The target was a DNA-binding transcriptional regulator of the MarR family.

Target sequence: MPLDPPAHVRDGYLLLTTAARLVQRRLDDALAPLGLTRAAVIALKAVSPRPLNQEQLAAVVHVQSQTLGRVVARLESGGLVSRKRNPHDRRQFQVEITHAGEAALSAAREAESAAVPADFDGWEILRDQLSHFVNSFQSPRRAGG

Starting minibinder: SNLEGLTPEQKDNVVQNATLARIVKKLEKFLKEVKPEDREALQRYYDQAKASYEETKEKVKNQ

Computed backbone of the complex, before any changes:
């Protein structure tokens, strides 16, 4: 059984990986003047709507728990988040954004929006195709009549 | 800003400087309303953003 994917599929995966690295590099470069990493901004975005505990935050940020601990500690040391005991689950702390953290997040959003080439006219098509591709990992199609 | 005739790097500098200018202005608004307990952290963050803005402003001026 030949199981090798066609060349255009392999090229597509390579391009996807390359594009991700290029975008991440541009975002990192845009955030560096603000003293922020992408991981820090992801964490700030996650807690901005409401405080999150450790498990909830790890699920959103998609990083190793040791990495998350360092990110949160650094944000707390900088005054951008605070840790509060969860009155409903004392085994966990909740990470809450501070007013300084809201300001930092606002600045980060501005920097990020300027970092990626807005004049690429294929953004809508690209977003739609990437969404479709991501969804294909979750629901194998069935042949139906 | 006028981006015609600039290299990609020079265009990036112009865009970054304009972006940092907007960020500094936004942070000044936050500073006006900040609670005392957050003031020191926000001021440090503002000072860093302002320094970055001034640095990119000089870069744009000299290109």
């Amino acid at each position: 059984m030949p199981l090798d994917p066609p060349a255009h599929v392999r090229d597509g995966y390579l391009l996807l990986t390359t594009a991700a690295r290029l975008v991440q590099r541009r975002l990192d470069d845009a955030l560096a003047p603000l003293g922020l990493t992408r991981a820090a901004v992801i964490a700030l975005k996650a807690v901005s709507p409401r405080p999150l505990n450790q498990e909830q935050l790890a699920a959103v940020v998609h990083v190793q728990s040791q990495t998350l601990g360092r990110v949160v500690a650094r944000l707390e040391s900088g005054g951008l988040v605070s840790r509060k005991r969860n009155p409903h689950d004392r085994r966990q702390f909740q990470v809450e954004i501070t007013h300084a953290g809201e300001a930092a997040l606002s600045a980060a959003r501005e920097a990020e929006s300027a970092a990626v080439p807005a004049d690429f006219d294929g953004w809508e098509i690209l977003r739609d195709q990437l969404s479709h591709f991501v969804n294909s990992f979750q629901s194998p199609r069935r042949a139906g009549g | 800003s006028n981006l015609e005739g600039l290299t990609p790097e020079q265009k990036d500098n112009v865009v970054q400087n304009a972006t940092l200018a907007r960020i500094v202005k936004k942070l000044e608004k936050f500073l006006k309303e900040v609670k005392p307990e957050d003031r020191e952290a926000l001021q440090r963050y503002y000072d860093q953003a302002k320094a970055s803005y001034e640095e990119t402003k000089e870069k744009v001026k000299n290109q």

All structures and effects on binding here were computed from a model's view of the interface, and none was measured.

The first candidate, T19K/L27I, was predicted to diminish binding sharply. In the binder's first helix, Thr19 had rested against the target's Glu110 and Ala114, and Leu27 against its Ala103. After the swaps, the binder could not be placed reliably. Lysine near a glutamate looks attractive, but its length may have been awkward here, or isoleucine's branching may have spoiled the fit at 27. Neither swap was tested alone.

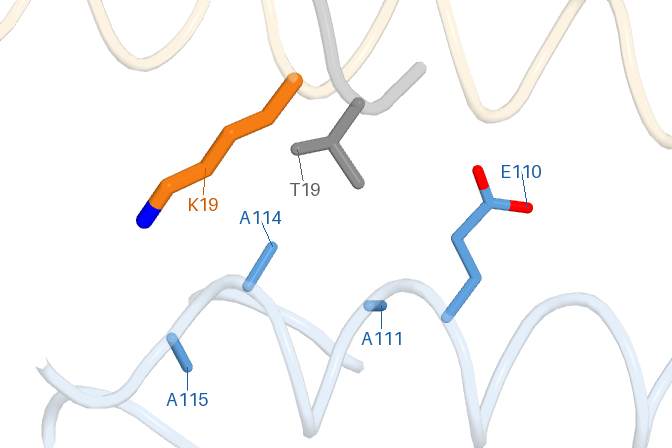
T19K near the target's Glu110 and Ala114, with the old side chain in gray, the new one in orange and target residues in blue. The close-ups each come from a single predicted structure, whose polar contacts are dashed; the discussion ignores those that don't recur across predictions.

V14L was predicted to be neutral. Neither valine nor leucine at this binder position made lasting contact with the target, so the extra carbon probably had little to act on. Elsewhere, the binder's Tyr45 lost touch with the target's Leu36 at no apparent cost. The starting design remained the running best.

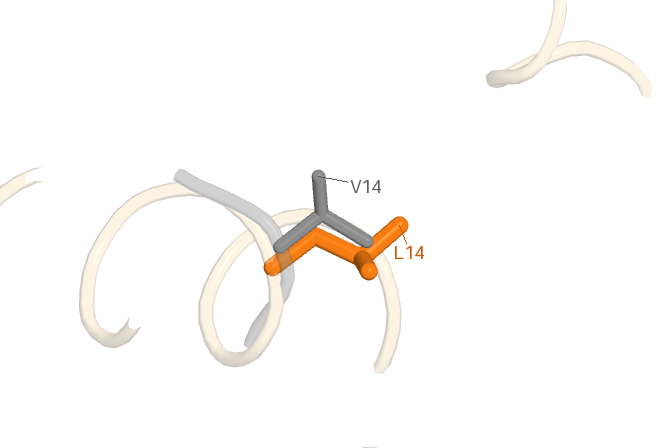
V14L, with no target residue close enough to draw.

With Q16R/R44K, the modelled interaction got stronger. The binder's Arg16 only grazed the target's Asp29 and Pro33, as glutamine had, while Lys44 gave up arginine's faint contact with the target's Gly78. The binder's Gln48 also gained a hydrogen bond to the backbone of the target's Leu34. That bond, or a positive charge near Asp29, may explain the gain, though neither swap could be credited alone. Both were carried forward in the new running best.

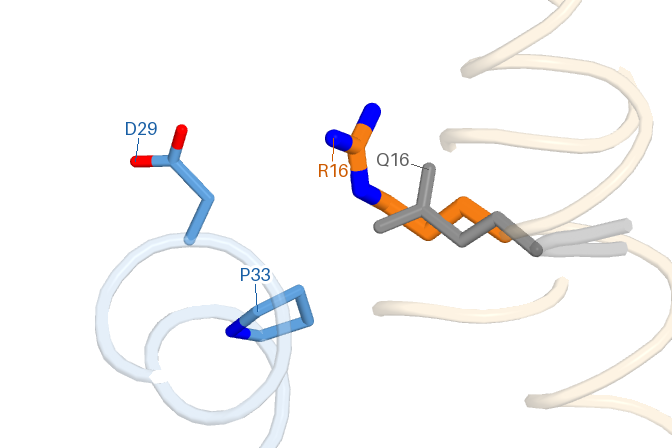
Q16R beside the target's Asp29 and Pro33.

N17L was expected to hurt binding. Binder position 17 had no persistent contact with the target as either asparagine or leucine, so the contacts did not explain the decline.

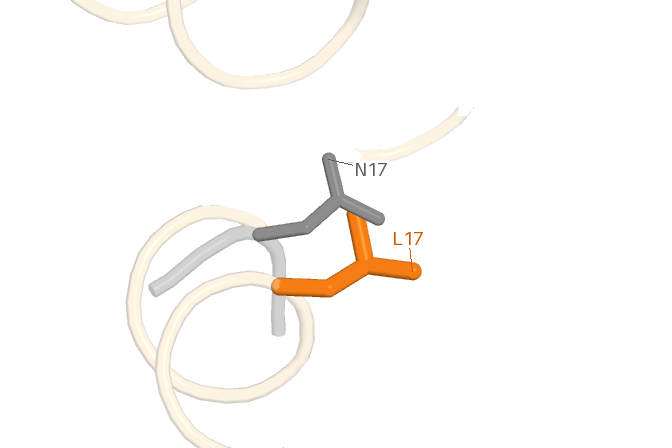
N17L, with no target residue within drawing range.

The candidate E28F/Q48K was expected to be a weaker binder than the running best. Binder position 28 stayed out of the interface. Lys48 lay against the target's Pro33, Leu34 and Gly35, but lacked glutamine's hydrogen bond to the Leu34 backbone, and the binder's Tyr45 lost its own bond to that backbone. The added packing may have been poor compensation for those polar links.

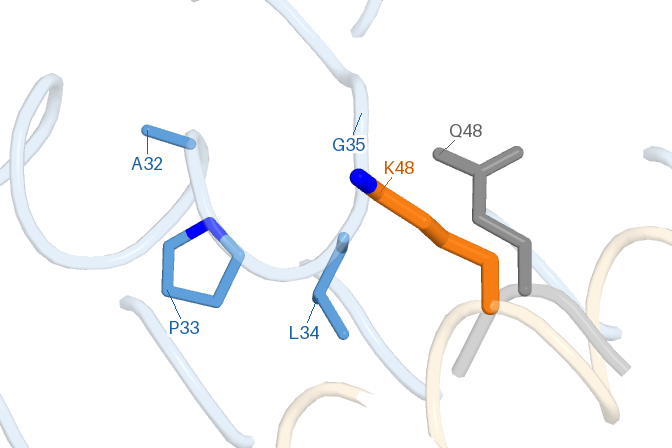
Q48K alongside the target's Pro33, Leu34 and Gly35.

P8D/R22H was predicted to be strongly deleterious. The binder's Pro8 had made no regular contact, but its Arg22 had formed a salt bridge with the target's Glu110, and the candidate had no dependable bound position. Histidine is shorter than arginine and mostly uncharged at neutral pH, so losing the bridge is a plausible cause, although P8D may have contributed.

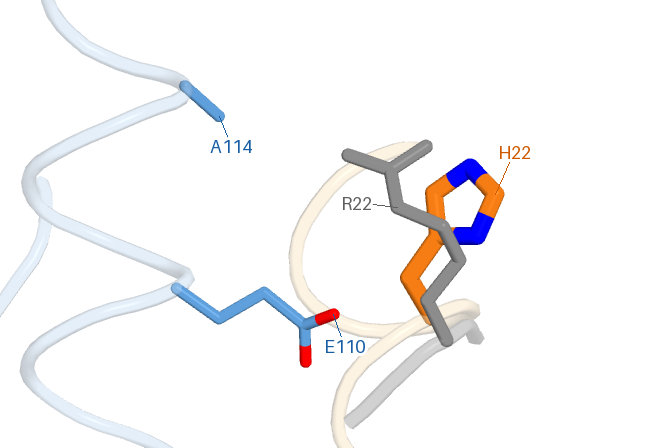
R22H near the target's Glu110 and Ala114.

The modelled interaction got weaker with D38K/Q48K. The binder's Asp38 had sat against the target's His99, which Lys38 only brushed. Lys48 skimmed the target's Pro33, Leu34 and Gly35, and the hydrogen bonds from binder positions 45 and 48 to the Leu34 backbone disappeared again. Their loss in both Q48K candidates pointed toward that swap, without clearing D38K.

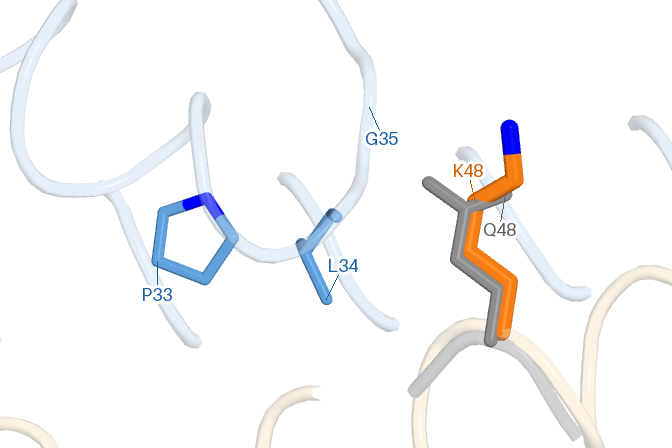
Q48K next to the target's Pro33, Leu34 and Gly35.

F30I/E33K was predicted to diminish binding. The binder's Phe30 had spread across the target's His99, Glu102, Ala103 and Ser106, whereas isoleucine scarcely reached Ala103. Lys33 lost glutamate's light touch on the target's His99, and the binder's Lys26, Leu27 and Tyr45 shed contacts too. A broad aromatic ring probably covered this stretch of target helix better than a compact, branched side chain could.

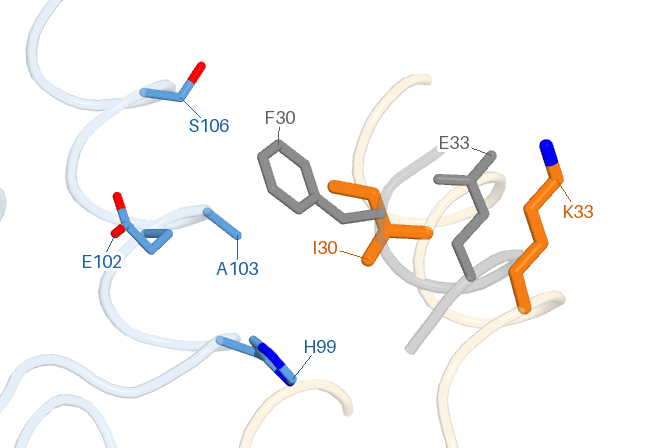
F30I/E33K facing the target's His99, Glu102, Ala103 and Ser106.

D12Y/Q48V was expected to be a much weaker binder. The binder's Tyr12 leaned on the target's Arg26, where aspartate had made a salt bridge. Val48 touched the target's Leu34, but its side chain could not hydrogen bond to the backbone, and the binder's Tyr45 lost its bond there as well. Each swap traded a polar interaction for simple packing, which may account for the size of the combined loss.

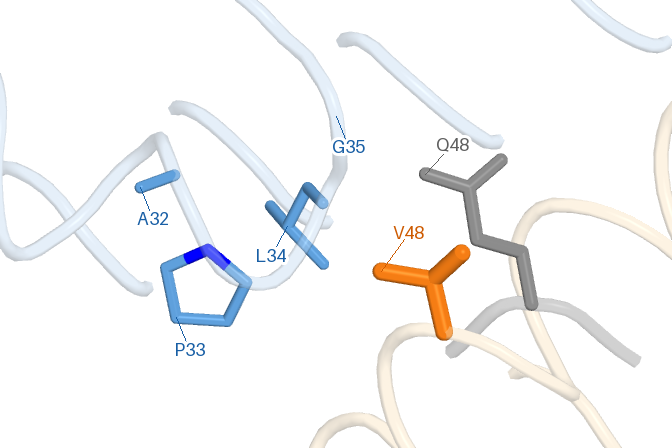
Q48V beside the target's Pro33, Leu34 and Gly35.

A41W was expected to hurt binding badly. Ala41, in the binder's second helix, had nestled against Gly79 in a target loop, and with tryptophan the model found no convincing arrangement of the complex. Alanine and glycine let backbones approach closely, so there was probably no room for a large double ring.

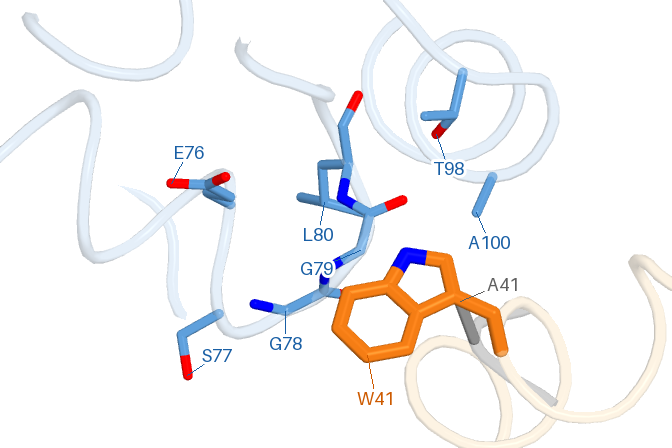
A41W laid onto the earlier design's pose, near the target's Gly78, Gly79, Leu80 and Ala100.

With L42W/Y45W, the modelled interaction got far weaker. The binder's Leu42 had contacted the target's Ala100, while Tyr45 had lain against the target's Leu34 and Ala104 and hydrogen bonded to the Leu34 backbone. With both enlarged, the binder's placement became uncertain. Crowding seemed likely, but this candidate alone could not divide the blame.

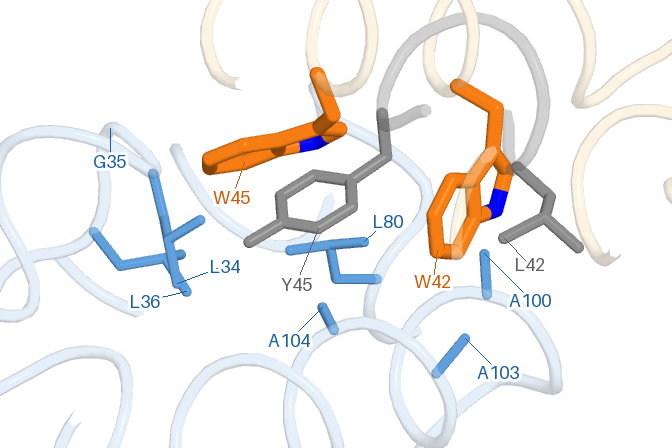
L42W/Y45W among the target's Leu34, Leu36, Leu80, Ala100 and Ala104.

L20F was predicted to be deleterious. The binder's Leu20 had touched the target's Pro33, and phenylalanine reached Leu34 as well. Other contacts shifted in both directions, with losses including binder Leu42 against target Ala100 and the hydrogen bond from binder Ser52 to the Pro33 backbone. The ring may have gained local contact by nudging the rest of the binder out of position.

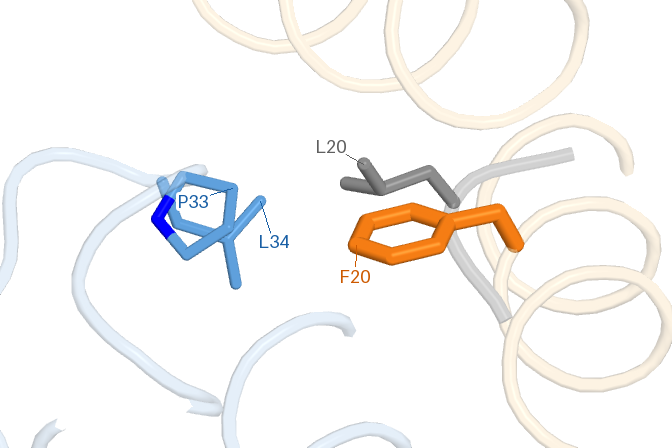
L20F against the target's Pro33 and Leu34.

L42F was predicted to diminish binding severely. Leucine's contact with the target's Ala100 gave way to a complex that could not be modelled with confidence. Both candidates with an aromatic ring at binder position 42 had now fared this way, suggesting a space that suited leucine but not a wider, stiffer side chain.

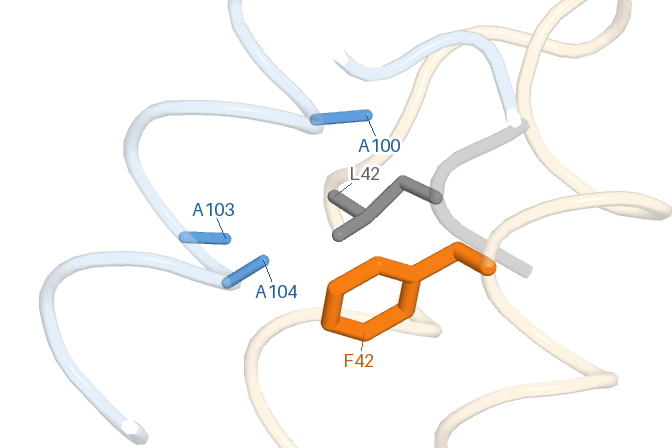
L42F near the target's Ala100, Ala103 and Ala104.

A far weaker binder was expected from D38I. The binder's Asp38 had lain against the target's His99, and with isoleucine no trustworthy binding geometry emerged. Together with the earlier candidate containing D38K, this suggested that a short, acidic side chain suited the histidine better than a greasy or positively charged one.

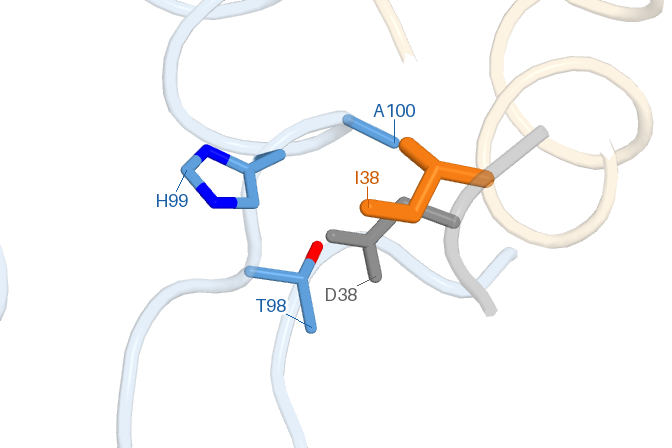
D38I beside the target's Thr98, His99 and Ala100.

L27P was predicted to be highly deleterious. The binder's Leu27 had met the target's Ala103, whereas the proline candidate had no well-defined place on the target. Proline lacks the backbone hydrogen that helps hold a helix together, so it probably distorted the first helix as well as removing a hydrophobic contact.

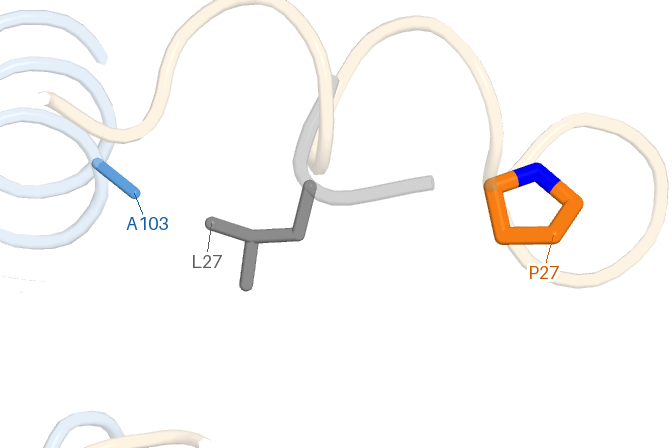
L27P laid onto the earlier design's pose, next to the target's Ala103.

Y45W on its own was expected to hurt binding greatly. Tryptophan kept tyrosine's contacts with the target's Leu34 and Ala104 and added Leu36, but lost the hydrogen bond to the Leu34 backbone. The binder's Gln48 lost its bond there too, and its Lys26 and Phe30 gave up some packing. Tyrosine's particular size and hydroxyl group seemed to matter more than extra hydrophobic surface.

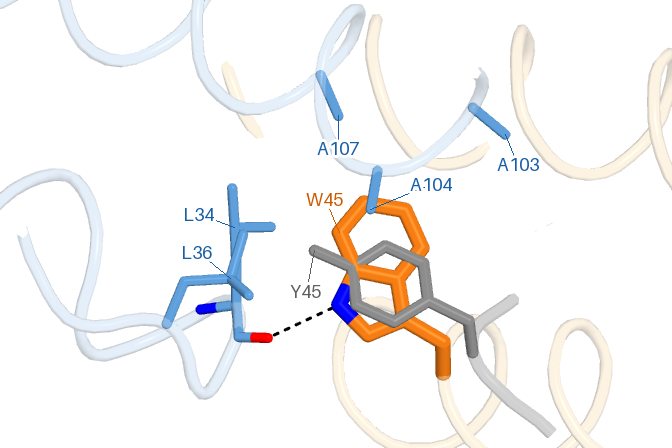
Y45W among the target's Leu34, Leu36 and Ala104.

The modelled interaction got weaker with D12P. The binder's Asp12 had been paired with the target's Arg26, while proline made no lasting contact, and binder Gln48 lost its hydrogen bond to target Leu34. Both candidates that removed this salt bridge fell behind, which supported its value, although proline may also have disturbed the helix.

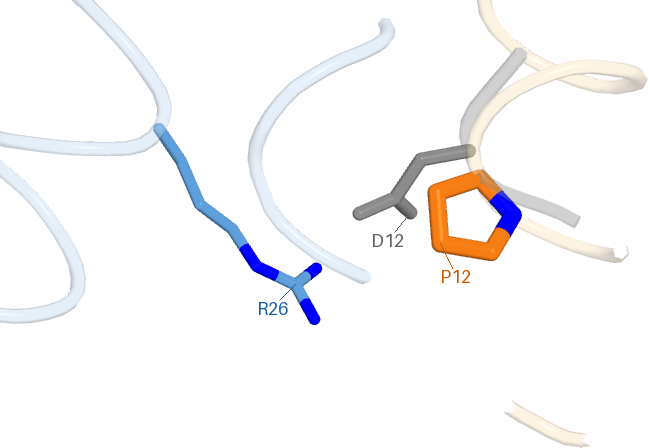
D12P near the target's Arg26.

A49V was predicted to boost binding substantially. The binder's Ala49 had only just reached the target's Leu34, and valine settled against it. The binder's Lys44 also gained a hydrogen bond to the backbone of the target's Ser77, while its Ala41 lost contact with Gly79. Valine's two extra methyl groups probably filled a gap beside the leucine without crowding the neighbours. The swap was kept.

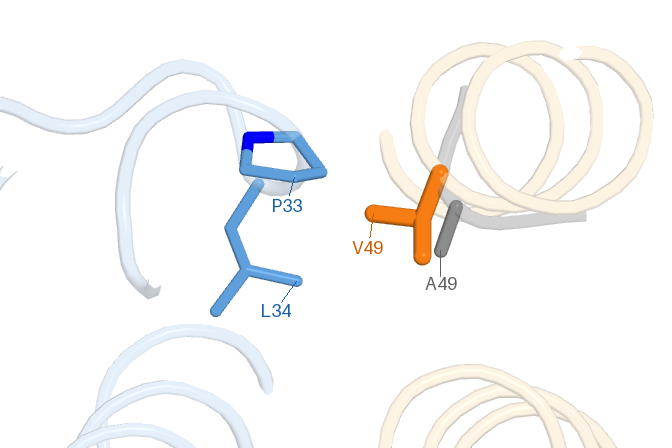
A49V beside the target's Pro33 and Leu34.

The best design overall carried Q16R/R44K/A49V. It had a confidently modelled interface and was expected to be a much stronger binder than the starting design.

Final sequence: SNLEGLTPEQKDNVVRNATLARIVKKLEKFLKEVKPEDREALQKYYDQVKASYEETKEKVKNQ

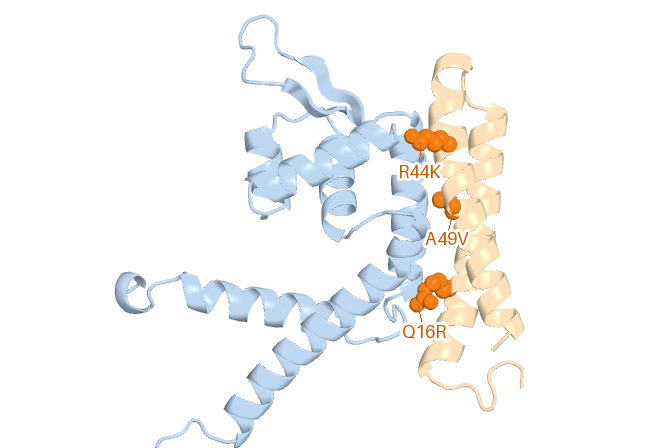
The final complex, with the target in pale blue, the binder in pale orange and the side chains changed by Q16R/R44K/A49V as orange spheres.

Against this target, the predictions favored a closely fitted hydrophobic core around the target's Leu34, supplied by the binder's Ile23, Tyr45 and Val49. Position 49 did much better with valine than alanine, and position 45 with a tyrosine that could both pack and hydrogen bond to the backbone. Next door, the binder's Leu20 and Ser52 held the target's Pro33. Along the target helix from His99 to Ser106, the favored binder had leucines at 27 and 42, an aromatic ring at 30 and aspartate at 38.

Around that core, the predictions favored complementary charges: the binder's Asp12 for the target's Arg26, and its Arg22 and Lys26 for the target's Glu110. Arg16 and Lys44 in the binder were supported only as a pair. Glutamine looked the safer choice at 48, although it was never changed alone and its hydrogen bond was not among the final design's contacts.

The changes to avoid, by these predictions, were bulkier aromatic side chains at binder positions 20, 41, 42 and 45, prolines within the first helix, and swaps that gave up a salt bridge or a hydrogen bond to the target's backbone for packing alone. Added hydrophobic size was favored where a small side chain fell just short of a greasy partner and a modest step could close the gap.